Nanobody substitutions against a head-tail adaptor protein

The target is a head-tail adaptor protein from Eubacteriales, possibly a single domain of it.

Target sequence: MFYETKIEILQSPEDIPIKTIDADVQPYSGSVDFDYGLSLELSKRVFCDADTEISEELYCRIDTVYYKILDIKGWRDHMEIFLYECKRQVV

Starting nanobody (binder), numbered sequentially along the chain: QVQLQESGGGLVQAGGSLRLSCAASGTTRPPFLMGWYRQAPGKEREFVATIEIFIYPIYADSVKGRFTISRDNAKNTVYLQMNSLKPEDTAVYYCAVYLSARSRTPYWGQGTQVTVSS

All structures here are models, and every effect on binding is a computed prediction rather than a measurement.

1. The starting design, our template, receives Y56D and I58V in CDR2 and R104M in CDR3. Y56 lies against target K87, R88 and Q89, hydrogen bonding to the R88 backbone. I58 touches target L40, and R104 rests on target F34 with a backbone hydrogen bond to D35. The mutant is expected to be a weaker binder. M104 preserves the arginine's contacts, but D56 reaches only target K87 and V58 merely grazes the surface. Lost CDR2 packing is a plausible cause, though no substitution is isolated.

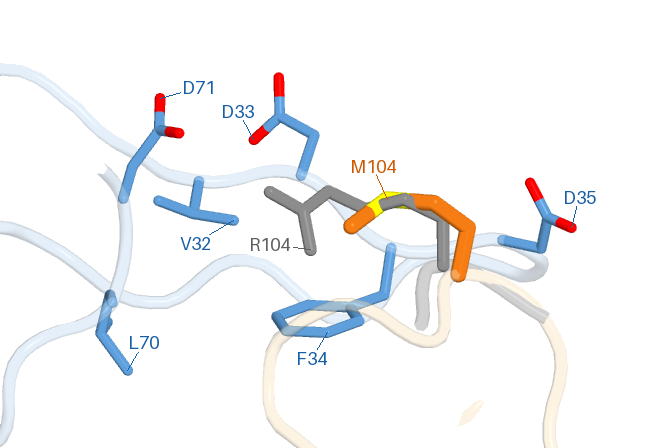
R104M near target F34 and D35, with the old side chain gray, the new one orange and target residues blue. Each close-up shows one of several predicted models, with close polar atoms joined by dashes; only those that persist from model to model count as bonds in the text.

2. This mutant combines F54H, Y56W and R104V. In CDR2, F54 sits among target S12, P13, E14, Y59 and C86, while Y56 covers target K87 to Q89. R104 meets target F34 and D35. Together the substitutions are expected to hurt. V104 keeps those partners, but H54 gives up target E14 and C86, and W56 loses Q89 and the R88 hydrogen bond. Either ring replacement could be responsible.

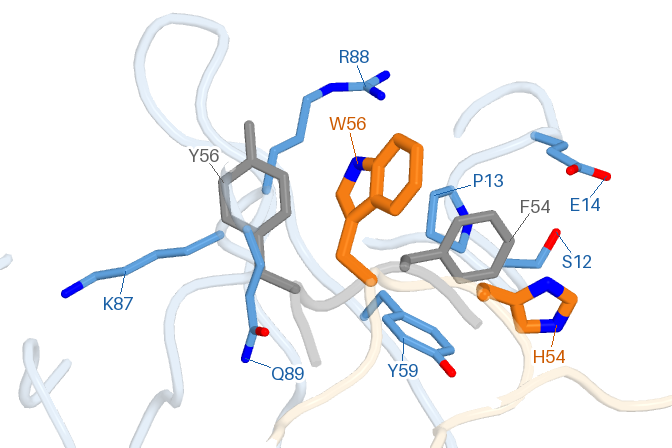
F54H and Y56W with target P13, Y59 and K87 to Q89.

3. T105S trims a CDR3 threonine that hydrogen bonds to target D35. Binding is expected to stay about the same, and the template is kept. Serine makes the same bond, suggesting that the methyl group adds little.

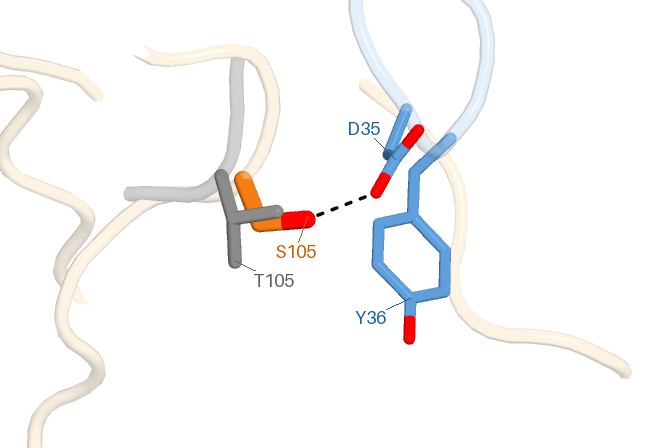
T105S beside target D35 and Y36.

4. F54N replaces the binder's ring between target P13, Y59 and C86 with a small amide. A much weaker binder is expected. N54 touches only target P13, while binder I55 loses target K68 and Y84, and binder T50 loses target L38. A short polar group probably fills this largely hydrophobic site too poorly to steady the loop.

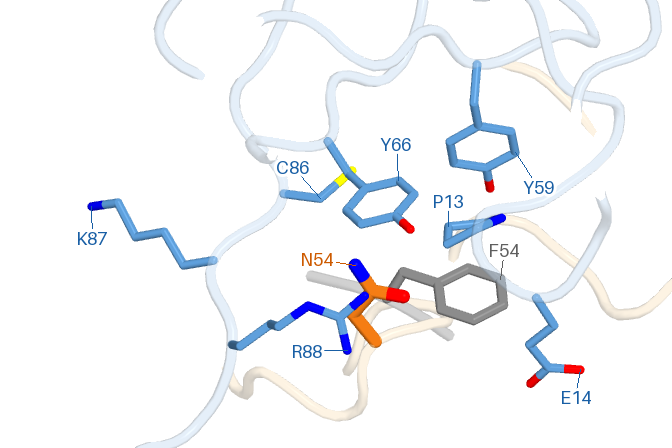
F54N among target P13, Y59 and C86.

5. R29K, F54L and A101Y alter all three CDRs. R29 forms a salt bridge with target E57, F54 occupies the target's P13 site, and A101 touches target E56 and L70. The combination is expected to hurt badly. K29 keeps the bridge and Y101 adds a hydrogen bond to target D71, but L54 holds only target P13 and Y59. Binder I55 again leaves target K68 and Y84. CDR2 appears loosened, although the blame cannot be assigned to one substitution.

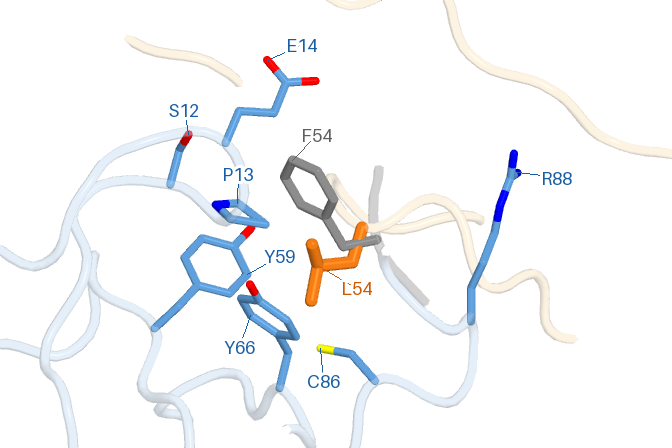
F54L near target P13, Y59 and C86.

6. Y56D is made alone, removing the binder's ring from target K87, R88 and Q89. This mutant is expected to bind more weakly. D56 retains K87, R88 and the hydrogen bond to the R88 backbone, but loses Q89. Despite the positive charges nearby, a carboxylate seems a poor substitute for a ring lying along these long side chains.

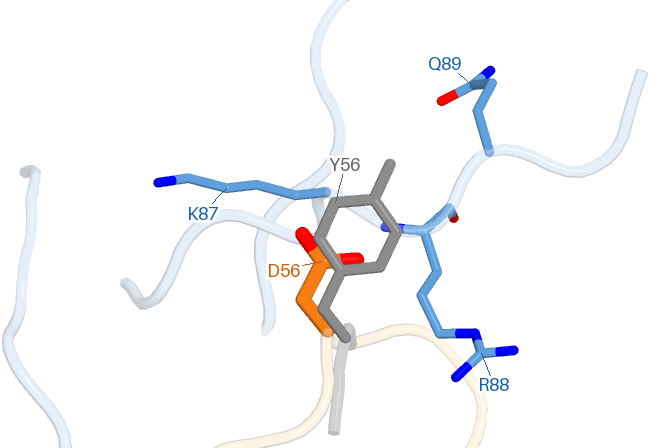
Y56D against target K87, R88 and Q89.

7. A101L, S103H and T105L all fall in CDR3. A101 touches target E56 and L70, S103 brushes target F34, and T105 hydrogen bonds to target D35. The result is expected to be a weaker binder. L101 trades E56 for F34, and neither H103 nor L105 finds a lasting partner. Binder E52 also loses its hydrogen bond to target Y59. Lost polar contacts may contribute, but the three effects cannot be separated.

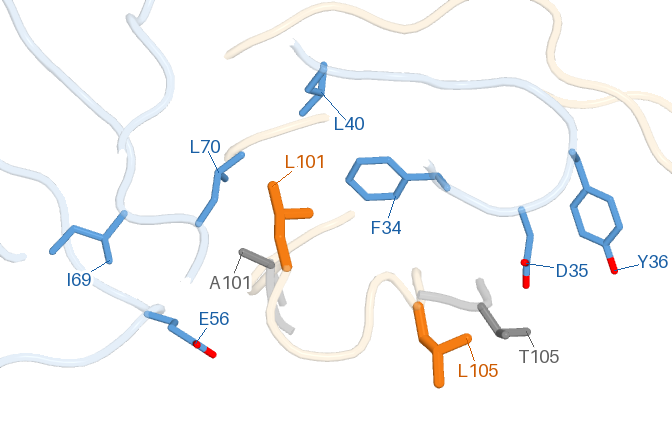
A101L and T105L near target F34, D35, E56 and L70.

8. F54H is now made alone, at the binder's ring that spans target S12 to E14, Y59 and C86. Little change in binding is expected, so the template stands. H54 keeps P13, Y59 and C86, hydrogen bonds to E14, and pairs its backbone with that of target K87. A flat ring with added polar bonds apparently compensates for phenylalanine, which points toward the other substitutions, or their combination, in mutant 2.

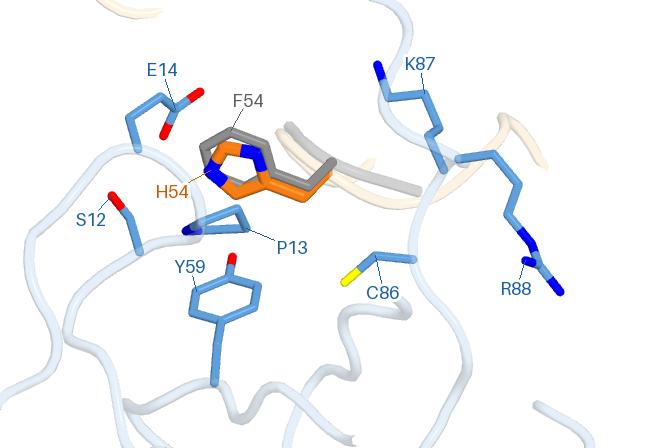
F54H with target P13, E14, Y59, C86 and K87.

9. F54A cuts the same binder ring, packed on target P13, Y59 and C86, back to a methyl group. It is expected to hurt severely. A54 only skims target C86 to R88. Binder E52 loses its bond to target Y59, and binder I55 loses target K68 and Y84. As with asparagine, an underfilled site seems to unsettle the neighbors.

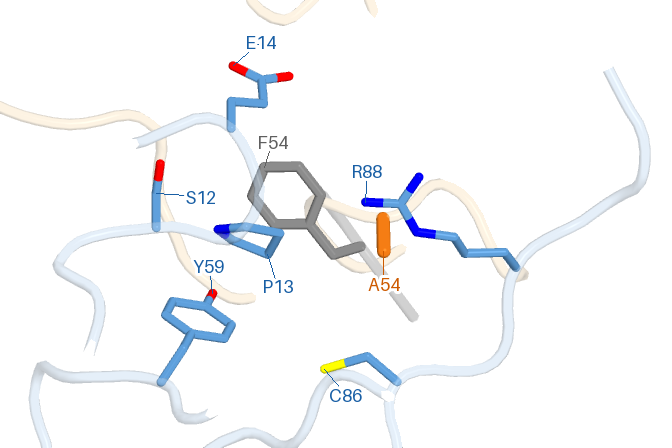
F54A near target P13, Y59 and C86.

10. Y56H, I58M and P106V come together. Y56 covers target K87 to Q89, I58 touches target L40, and P106 in CDR3 rests on target Y36. Weaker binding is expected. M58 adds target L38 and V106 keeps Y36, but H56 holds only K87, and binder T105 loses its bond to target D35. Reduced coverage at position 56 would fit mutant 6, though it is not isolated here.

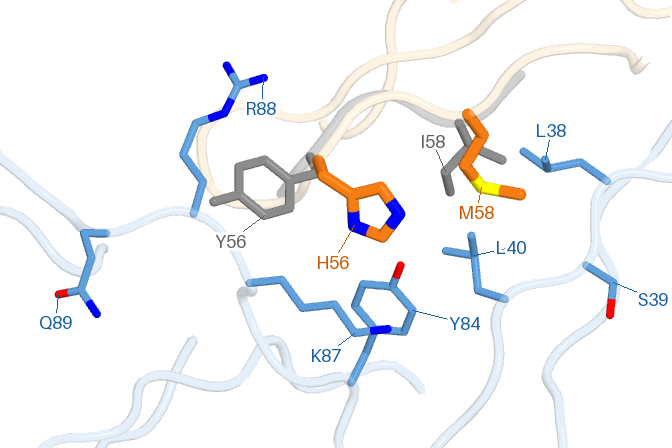
Y56H and I58M with target L38, L40 and K87 to Q89.

11. A101P places proline in CDR3 where alanine touches target E56 and L70. The substitution is expected to hurt. P101 keeps only L70, and binder Y56 loses its hydrogen bond to the target R88 backbone. Proline's restricted backbone may shift how the nanobody sits.

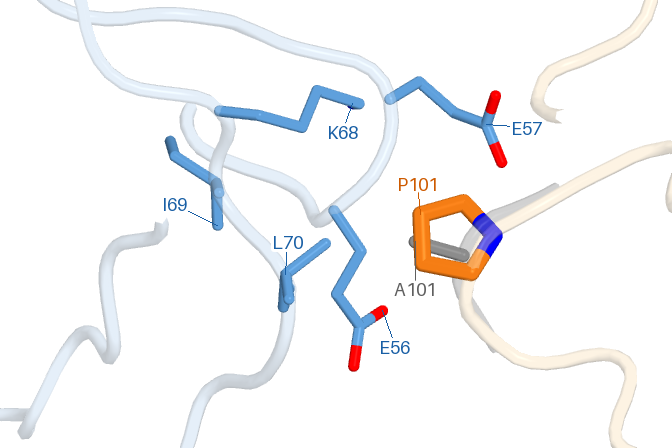
A101P near target E56 and L70.

12. R104W replaces the binder arginine that packs on target F34 and pairs with the D35 backbone. The mutant is expected to be a far weaker binder. W104 keeps the backbone bond but loses F34, and CDR2 gives up its contact with target K68 and its bond to R88. The bulky indole may not fit where arginine, methionine and valine all reach F34.

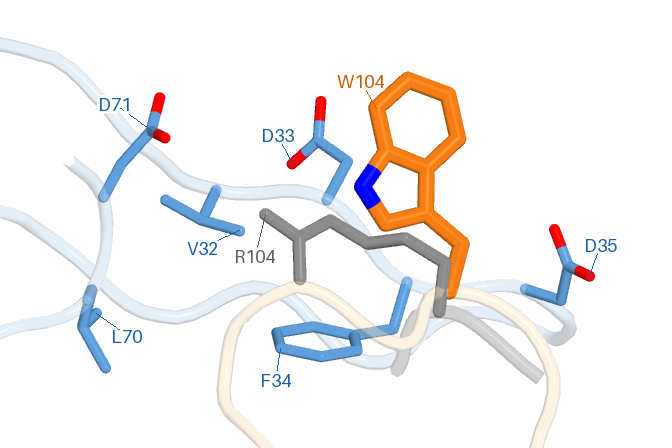
R104W beside target V32, F34 and D35.

13. I55G removes a CDR2 side chain that packs on target K68, Y84 and C86. This mutant is expected to be a stronger binder and becomes the template. G55 has only glancing contact with target K87 and Q89, and the interface rearranges. Binder R29 gains target Q11, S12 and a salt bridge to D15, while binder F54 leaves target S12 and E14, and binder E52 loses its bond to target Y59. Glycine's flexibility or small size may let the loop settle more favorably.

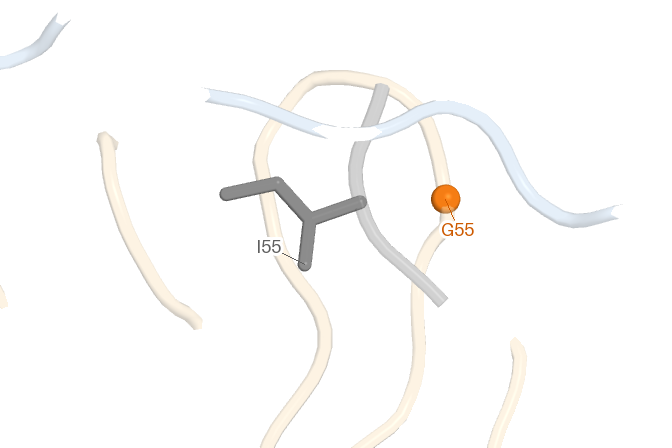
I55G, with the old binder laid onto the new pose and no target residue near enough to draw.

14. F54L is made on the G55 template, where F54 now packs on target P13, Y66, C86 and R88. It is expected to help, and L54 is carried forward. Leucine keeps the same partners, while binder P30 loses target E14 and binder Y56 stops packing on target R88. The contacts do not explain the gain, but a compact hydrophobe may suit the rearranged site. Mutant 5 also had leucine, but with I55 and two other substitutions.

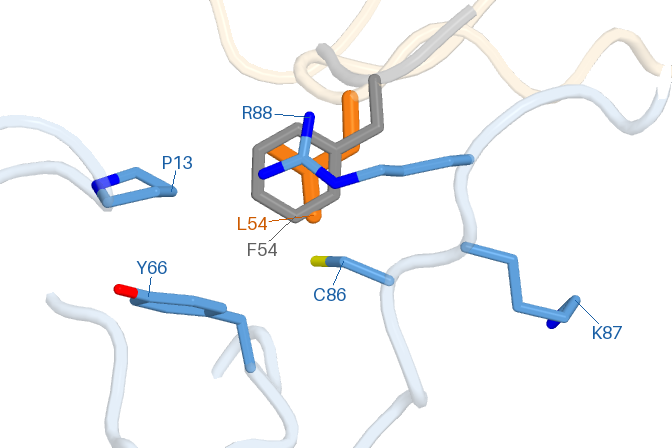
F54L among target P13, Y66, C86 and R88.

15. L54S puts a small hydroxyl side chain where the binder's leucine meets target P13, Y66, C86 and R88. A weaker binder is expected. S54 hydrogen bonds to the target K87 backbone but loses the packing, and binder Y56 loses its own backbone bond to K87. The new polar contact probably cannot repay the vacated space.

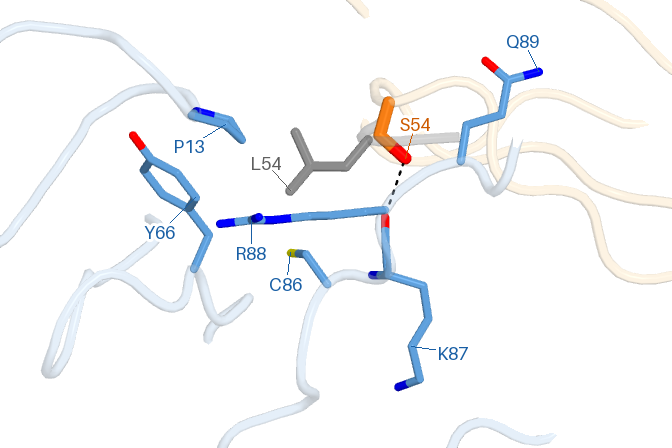
L54S near target P13, Y66, C86 and K87.

16. R102Y changes a CDR3 arginine that, in this template, only brushes target S55, E56 and E57. It is expected to make little difference and is not kept. Y102 packs on target E56, and binder Y56 regains target R88. The positive charge seems dispensable in this pose, despite the acidic neighbors.

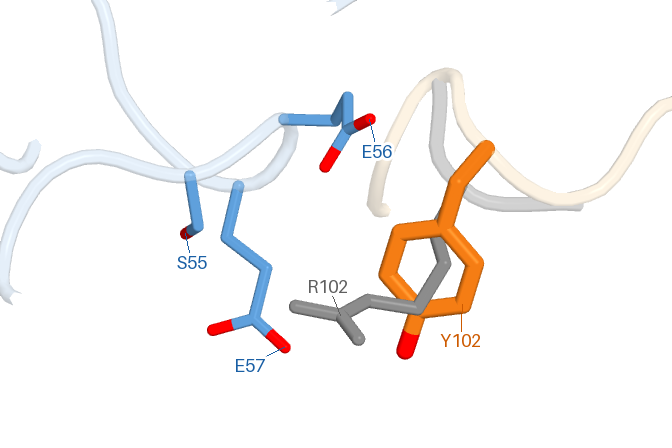
R102Y beside target S55, E56 and E57.

17. L54Y puts a phenol ring in place of the binder leucine contacting target P13, Y66, C86 and R88. It is expected to hurt greatly. Y54 touches the same residues, but binder Y56 loses its backbone bond to target K87. Tyrosine may be too long for the site, though the contacts hardly account for so large an effect.

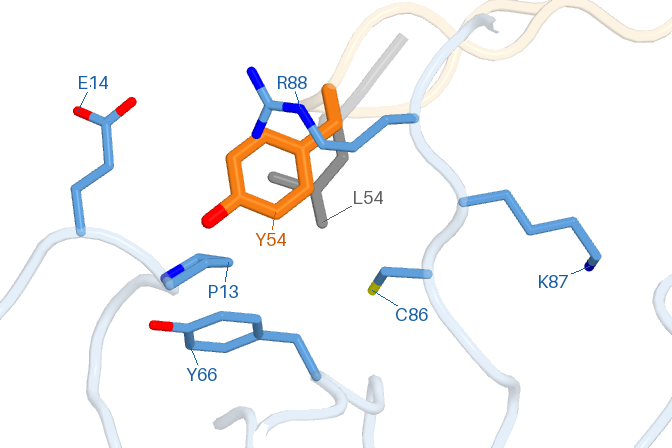
L54Y among target P13, Y66, C86 and R88.

18. P30T in CDR1 joins L99T and S100G in CDR3. P30 grazes target S12, L99 has no persistent partner, and S100 packs on target E57. The mutant is expected to be a stronger binder, and all three substitutions enter the template. The new residues touch the target only lightly. However, binder R29 exchanges its salt bridge with target D15 for one with E57, binder A101 packs on E57, and binder T50 regains target L38. The benefit probably comes from repositioned loops, with no single substitution to credit.

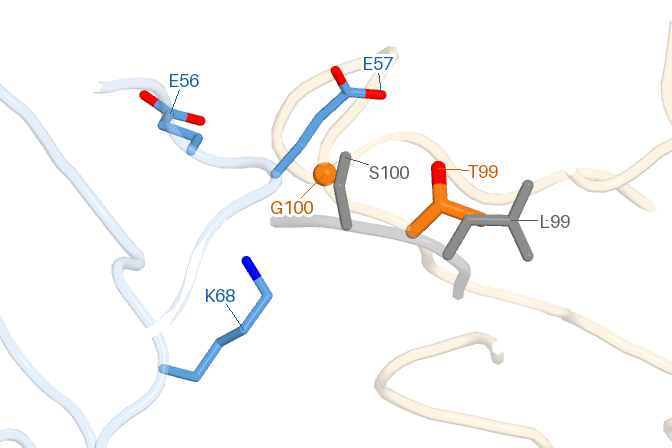
S100G and L99T near target E56, E57 and K68.

19. R104Y replaces the binder arginine now resting on target V32 and F34. Binding is expected to be essentially unchanged, and arginine stays. Y104 keeps both contacts and hydrogen bonds to the target L70 backbone, while binder F32 loses L70. The gain and loss may cancel, and packing appears to matter more here than charge.

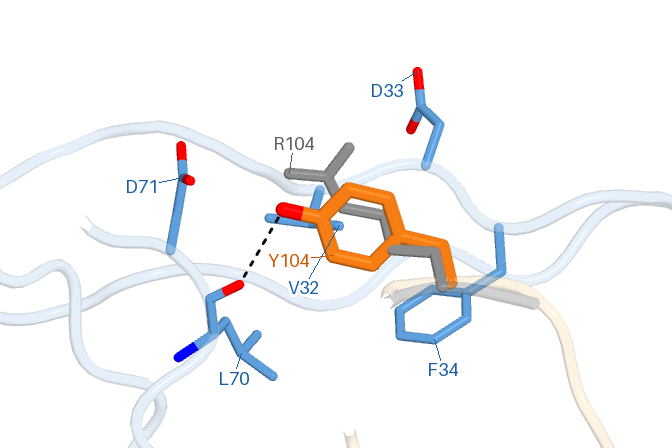
R104Y with target V32, F34 and L70.

The best design is mutant 18, carrying P30T, F54L, I55G, L99T and S100G. It is expected to be a much stronger binder than the starting nanobody, and its interface is modelled with confidence.

Final sequence: QVQLQESGGGLVQAGGSLRLSCAASGTTRTPFLMGWYRQAPGKEREFVATIEILGYPIYADSVKGRFTISRDNAKNTVYLQMNSLKPEDTAVYYCAVYTGARSRTPYWGQGTQVTVSS

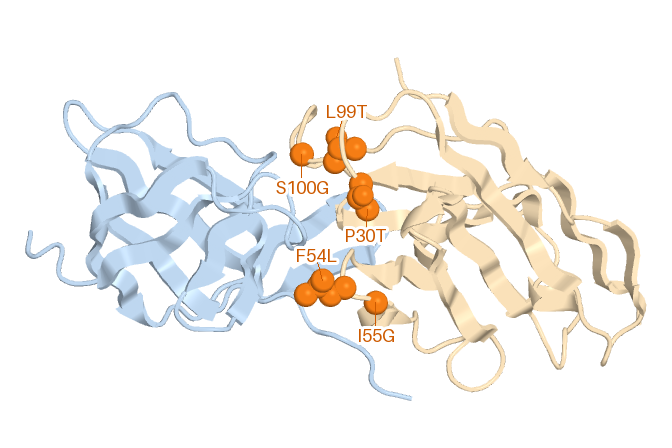
The final complex, with the target pale blue, the binder pale orange and side chains that differ from the start as orange spheres.

For this target, the predictions favor a well-seated CDR2. Binder position 54 needs to fill the site formed by target P13, Y66, C86 and R88. Leucine does best alongside glycine at 55, while phenylalanine and histidine are comparable alongside isoleucine. Tyrosine is favored at 56, whose backbone pairs with target K87, and binder E52 hydrogen bonds to target Y84 and the K87 backbone.

Elsewhere, the favored model has a positive residue at binder position 29 facing target E57, and binder F32 on target L40, K68, L70 and Y84. Binder Y37, F47, Y98 and W108 cover the target's F34 to L38 stretch, although these aromatics and F32 are never varied. Position 104 accepts arginine or tyrosine against target V32 and F34, and T30, T99 and G100 are favored as a set.

The predictions disfavor alanine, serine, asparagine or tyrosine at binder position 54, aspartate at 56, proline at 101 and tryptophan at 104.